Interviewer: The target is a DUF35 domain-containing protein from Microbacterium: MARMLRLIDPSDTPPPVAYRVPWFVRRTDPSHPVVINGSAESADFVRVFRDDRPDEGTQLWGQVLPTEDIELCLCAADIDDVVVTLAWFRPTDGLEYVWRFVV

The starting nanobody, numbered sequentially along its chain, is: QWQLVESGGGLVQAGGSLRLSCTASGFTISGDLLGWYRQTAGNEREWVAFISDDGRTRYADSVEGRFTISRDNAKNTVYLQMNSLKPEDTAVYYCAAAVRDPLRGGRFMYWGQGTPVTVSS

Computed backbone of the complex, before any changes:
């Protein structure tokens, strides 16, 4: 409590909220994990690729709205640990974000 | 300086067609991610279509089957072909590009100024 020593101009807006990775991954079926946007904002220009299948190229999901879920098909994979990379833009700042997860 | 300039908007009757263009100047779009958004007064900007650098496309549910996004890298231009237009498609249409900025070392969203489209009933 006593360390609230930031100088704040009363005319300023509050500081930006820290950005957390918006994705939740449901792994009930490891061959078909579900990726869910758990944040309150959209993710734009969403691209997804599998590290075990670099020759298949990037999947394009487009815009993923809050609470929207999208199923990945990892069909015919013999690999227990598939690394998936998500890349997207945050509409509030226009910056690109990248996140990797293991299925 | 870097710009995206939309053109091709206007007034059209329901059921009609328009083709929007967006030309980049000051940079080349060949490795970029491109899209179209639209906005009505008093509302947040709504995503319409997305095209990747390898030509794959995605559309909002409200326009799928009626709109087509395409790119012509030689002309440094992205297009939105809008068919079977409805009064609900009335909006200002913006193109967007996610462009690699070598000075800042990442990709950044750039927006055009918008082109208005009015669909009369």

Designer: All structures and binding outcomes here are computed rather than measured.

Interviewer: The first trial mutates the binder's glycine 35 to methionine, in CDR1. What happens?

Designer: Gly35 only grazes the target's Phe45. The mutation is a large predicted loss against the starting design, with no reliable binding pose. A long side chain probably has too little room here.

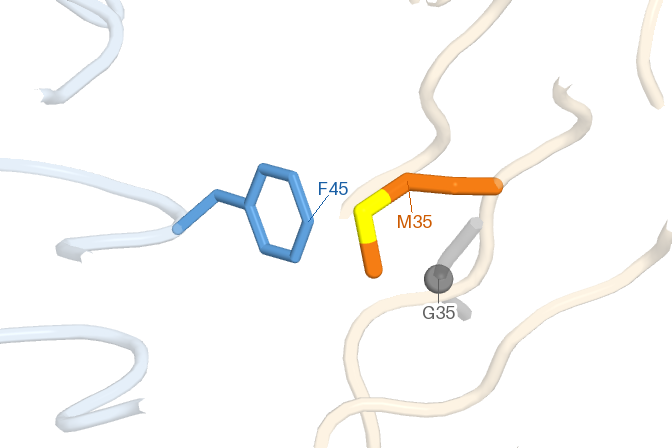
Glycine 35 to methionine, with the old residue in gray, the new side chain in orange and the target's Phe45 in blue. Here and below, any dashes link polar atoms that lie close in one sampled model; the discussion ignores those that don't recur across predictions.

Interviewer: What about leucine 33 to aspartate, also in CDR1?

Designer: Leu33 rests against the target's Phe45 and Arg47. The variant outperforms the start in silico and becomes the running best. Asp33 keeps the Phe45 contact and forms a salt bridge with Arg47, so complementary charge may explain the gain. Elsewhere, the binder's Arg107 gains a backbone hydrogen bond with target Glu96, while its Phe50 and Phe108 lose contact with target Gly62 and Leu95, respectively.

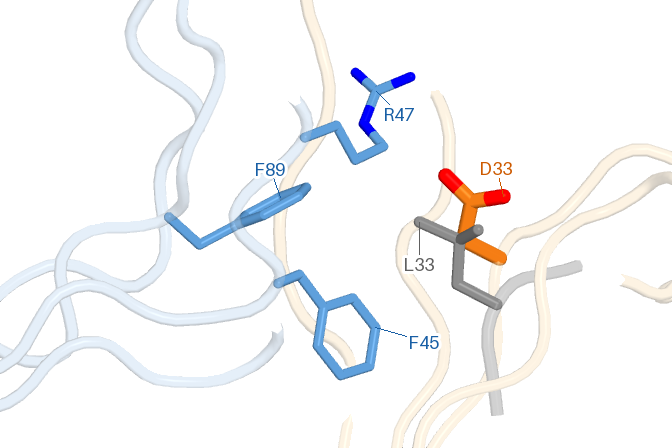
Leucine 33 to aspartate, with the target's Phe45, Arg47 and Phe89.

Interviewer: With Asp33 in place, how does alanine 96 to arginine fare?

Designer: The binder's Ala96, in CDR3, lightly brushes target Phe45. Arginine makes a much poorer predicted binder, without a dependable pose. The spot may be too tight for a bulky, charged group.

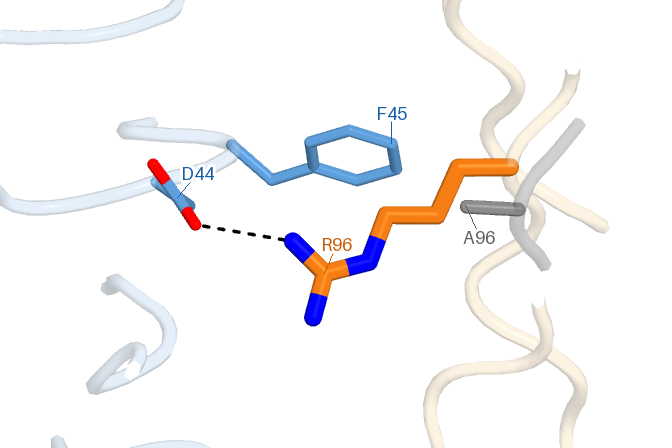
Alanine 96 to arginine, with the target's Asp44 and Phe45.

Interviewer: And alanine 98 to asparagine, further along CDR3?

Designer: Ala98 sits against two target rings, Phe45 and Phe89. This variant underperforms badly in silico, and no convincing complex emerges. Those rings probably offer a polar amide little in return for the water it gives up.

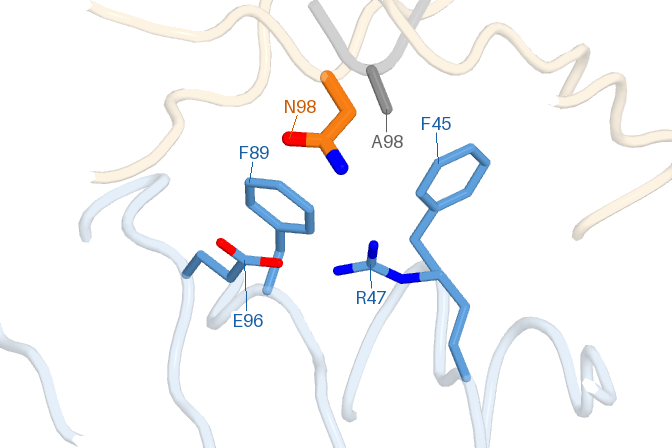
Alanine 98 to asparagine, with the target's Phe45, Arg47, Phe89 and Glu96.

Interviewer: What does arginine 58 to lysine do in CDR2?

Designer: Arg58 lies along the target's Leu60 and Trp61. Lysine brings a predicted gain and joins Asp33 in the running best. It keeps the positive charge and touches the same residues, so the contacts don't explain the improvement.

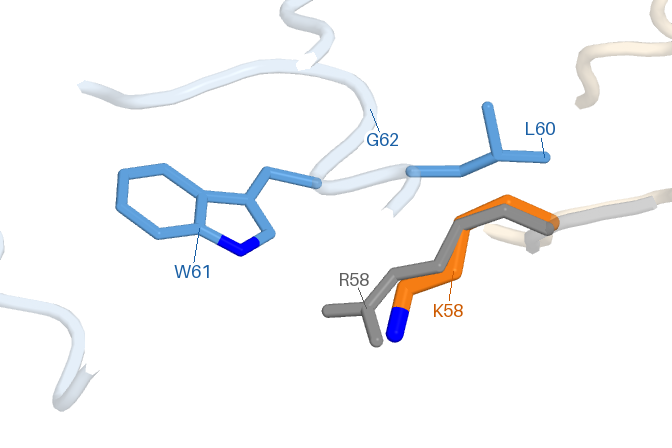
Arginine 58 to lysine, with the target's Leu60, Trp61 and Gly62.

Interviewer: How about glycine 35 to asparagine?

Designer: Gly35 still makes only glancing contact with target Phe45. The predicted loss against the running best is large, and the binder has no trustworthy placement. With both methionine and the smaller, polar asparagine faring badly, the position seems to need glycine's tiny size or its backbone freedom.

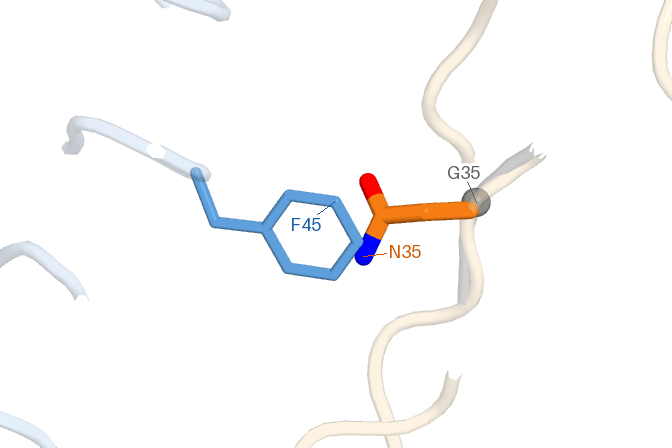
Glycine 35 to asparagine, with the variant laid onto the earlier design's pose beside the target's Phe45.

Interviewer: What comes of arginine 107 to asparagine, in CDR3?

Designer: Arg107 touches the target's Phe89 and Glu96, making both a salt bridge and a backbone hydrogen bond with Glu96, though it lies near the target's positive Arg47. Asparagine gives a poorer predicted binder. It still touches both residues and hydrogen-bonds to Glu96, but the salt bridge and backbone pairing go. The pose shifts, with binder Trp47 gaining a backbone hydrogen bond to target Gln63 and binder Phe108 meeting target Leu95. These additions apparently don't compensate.

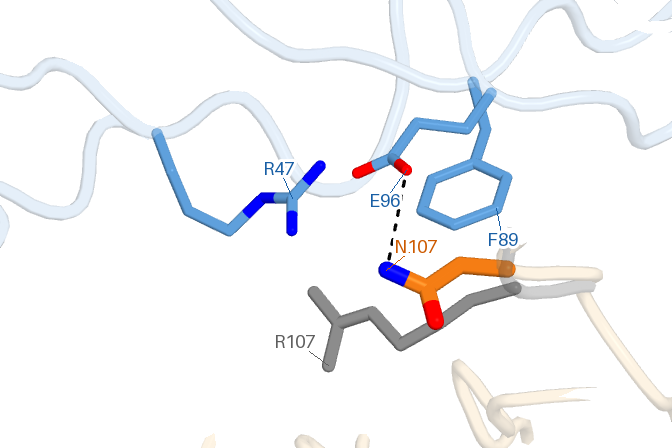
Arginine 107 to asparagine, with the target's Arg47, Phe89 and Glu96.

Interviewer: And aspartate 33 to glutamine?

Designer: In the running best, Asp33 contacts target Phe45, although its salt bridge to Arg47 no longer shows. Glutamine underperforms by a wide margin in silico, leaving the pose uncertain. Since aspartate beats both leucine and glutamine, a short acidic side chain may suit the neighborhood of Arg47 even without a persistent bridge.

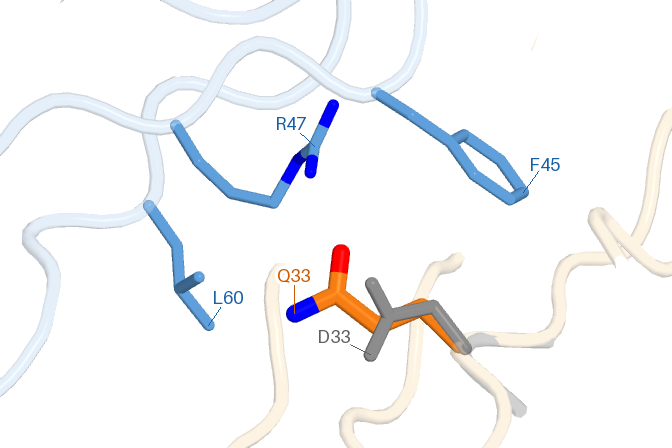
Aspartate 33 to glutamine, overlaid on the earlier design's pose, with the target's Phe45, Arg47 and Leu60.

Interviewer: How does alanine 98 to methionine fare?

Designer: Ala98 contacts the target's Phe45 and Phe89. Methionine makes a better predicted binder, so the running best now carries Asp33, Lys58 and Met98. It meets the same rings, and a flexible, nonpolar chain plausibly fits them more fully. That suggests asparagine's problem is polarity or shape rather than size. Nearby, binder Phe50 gains contact with target Asp44 and Gly62, binder Tyr37 loses its packing against Asp44 and Phe45, and binder Trp47 leaves Gly62.

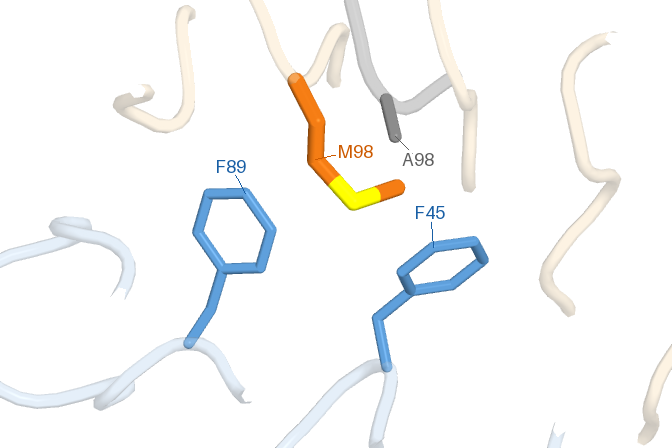
Alanine 98 to methionine, with the target's Phe45 and Phe89.

Interviewer: What about serine 52 to aspartate, in CDR2?

Designer: Ser52 just skims target Phe45. Predicted binding is about the same, so serine stays. Aspartate makes fuller contact with the ring, but the cost of placing a charge there may cancel any benefit.

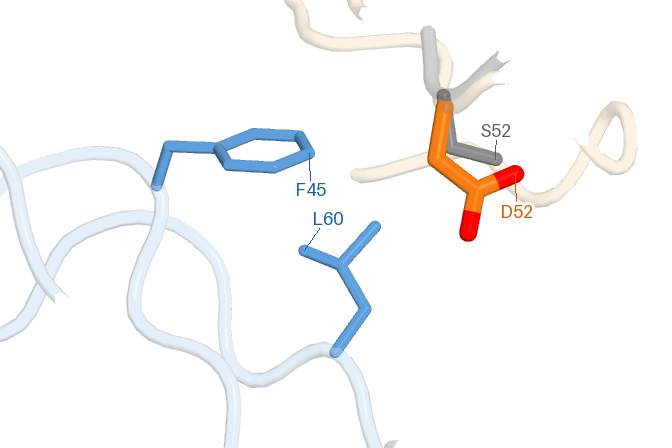
Serine 52 to aspartate, with the target's Phe45 and Leu60.

Interviewer: What happens with arginine 107 to methionine?

Designer: Arg107 still leans on target Phe89 and pairs with Glu96 through both charge and backbone. The mutation brings a large predicted loss, with no credible pose. Methionine is long but cannot form a salt bridge, which suggests that reach alone is insufficient.

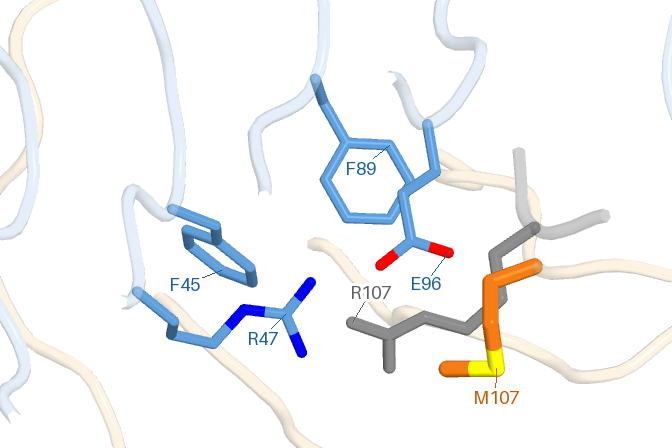
Arginine 107 to methionine, with the target's Phe45, Arg47, Phe89 and Glu96.

Interviewer: And arginine 107 to leucine?

Designer: The arginine has those same contacts with target Phe89 and Glu96. Leucine makes a far poorer predicted binder, again without a reliable placement. It might suit the aromatic ring, but its side chain offers the glutamate no polar partner.

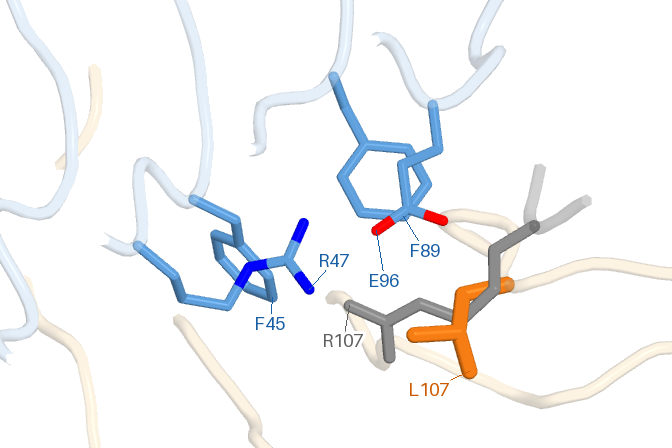
Arginine 107 to leucine, with the target's Phe45, Arg47, Phe89 and Glu96.

Interviewer: What does arginine 104 to leucine do, also in CDR3?

Designer: Arg104 has no consistent contact with the target. The variant comes out roughly level in silico, and the running best is unchanged. Leucine finds no lasting partner either, which probably explains the indifference.

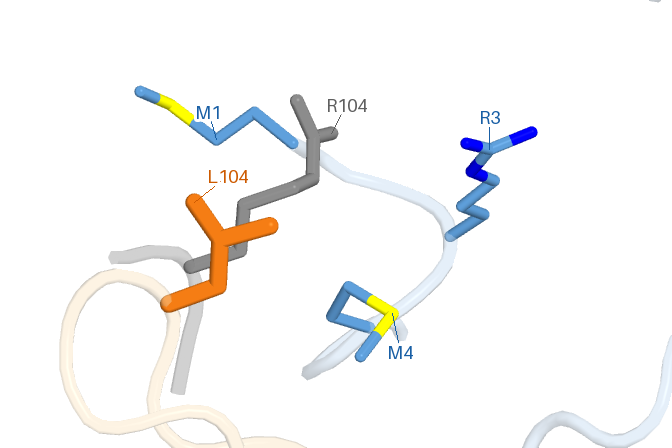
Arginine 104 to leucine, with the target's Met1, Arg3 and Met4.

Interviewer: How about arginine 107 to lysine?

Designer: Arg107 lies against target Phe89 and bridges to Glu96, close to Arg47. Lysine underperforms heavily in silico. It keeps the packing and the backbone hydrogen bond, but loses the salt bridge while still placing a positive charge near Arg47. The pose shifts, and binder Met109 loses its packing against target Gly94. Arginine's broad guanidinium group may engage Glu96 in a way that none of these replacements reproduces.

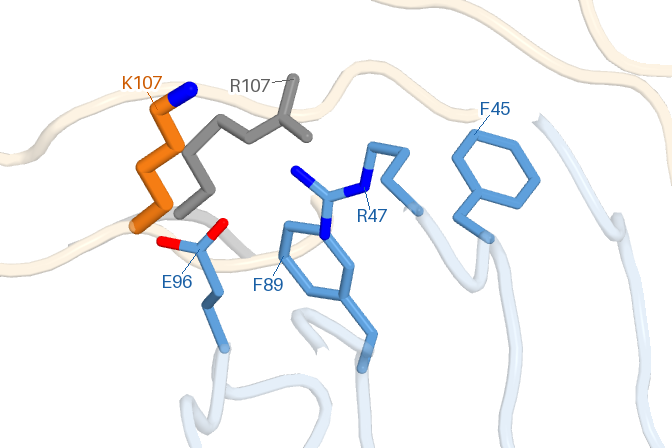
Arginine 107 to lysine, with the target's Phe45, Arg47, Phe89 and Glu96.

Interviewer: And arginine 104 to tyrosine?

Designer: Arg104 lacks a regular partner on the target. There is no clear predicted gain or loss, so arginine stays. The pose shifts, but tyrosine also makes no sustained contact, suggesting that this side chain contributes little to the interface.

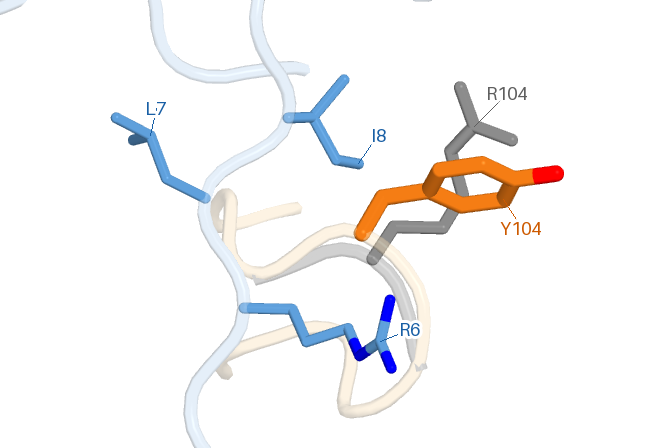
Arginine 104 to tyrosine, with the old binder laid onto the new pose and the target's Arg6, Leu7 and Ile8 drawn.

Interviewer: What comes of phenylalanine 108 to proline, in CDR3?

Designer: Phe108 only brushes the target's Phe89, Gly94 and Leu95. Proline causes a large predicted loss and leaves no well-defined pose. Its binder neighbors, Arg107 and Met109, both hydrogen-bond to the target's backbone, and proline's constrained ring may distort that stretch.

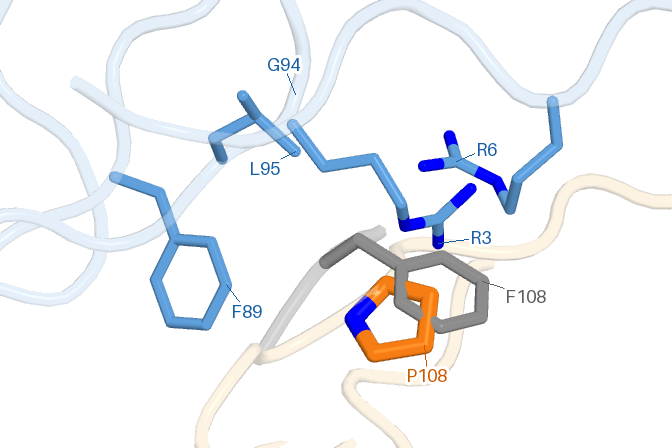
Phenylalanine 108 to proline, overlaid on the earlier design's pose, with target residues including Phe89, Gly94 and Leu95.

Interviewer: Which design is best overall?

Designer: The one combining leucine 33 to aspartate, arginine 58 to lysine and alanine 98 to methionine. It far outperforms the start in silico, and its interface is predicted with confidence. Its sequence is: QWQLVESGGGLVQAGGSLRLSCTASGFTISGDDLGWYRQTAGNEREWVAFISDDGRTKYADSVEGRFTISRDNAKNTVYLQMNSLKPEDTAVYYCAAMVRDPLRGGRFMYWGQGTPVTVSS

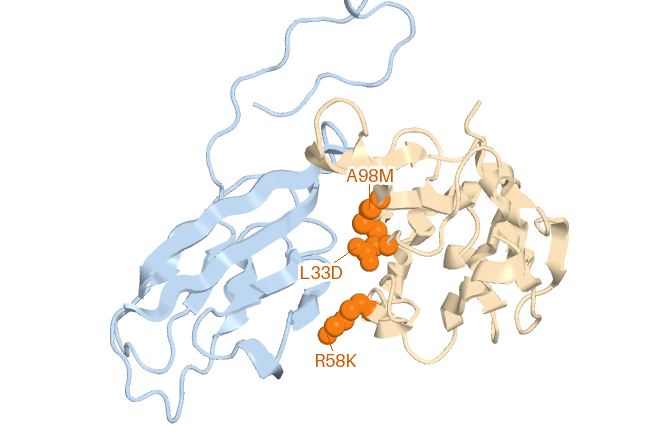
The whole final complex, with the target in pale blue, the binder in pale orange and the side chains that differ from the start as orange spheres.

Interviewer: What does this target want from a binder?

Designer: The predictions favor nonpolar cover for the target's Phe45 and Phe89, with suitable charges around it. On the binder, that means methionine at 98 against both rings, a short acidic aspartate at 33, and arginine at 107 to pair with target Glu96. Binder Met109 adds contact with Phe89, and the backbones of Arg107 and Met109 hydrogen-bond to target Glu96 and Gly94, respectively.

At binder position 58, they favor lysine over arginine along target Leu60, Trp61 and Gly62. The binder's aromatic Tyr37, Trp47 and Phe50 together meet target Asp44, Phe45, Gly62 and Gln63, and its Arg56 hydrogen-bonds to target Thr58, though no trial tests those side chains.

The substitutions at binder positions 52 and 104 make little predicted difference. The predictions argue against enlarging the binder's Gly35, replacing its Arg107, or putting arginine at 96, an amide at 33 or 98, or proline at 108. As positions 35, 96 and 108 show, a residue that hardly meets the target can still be costly to change.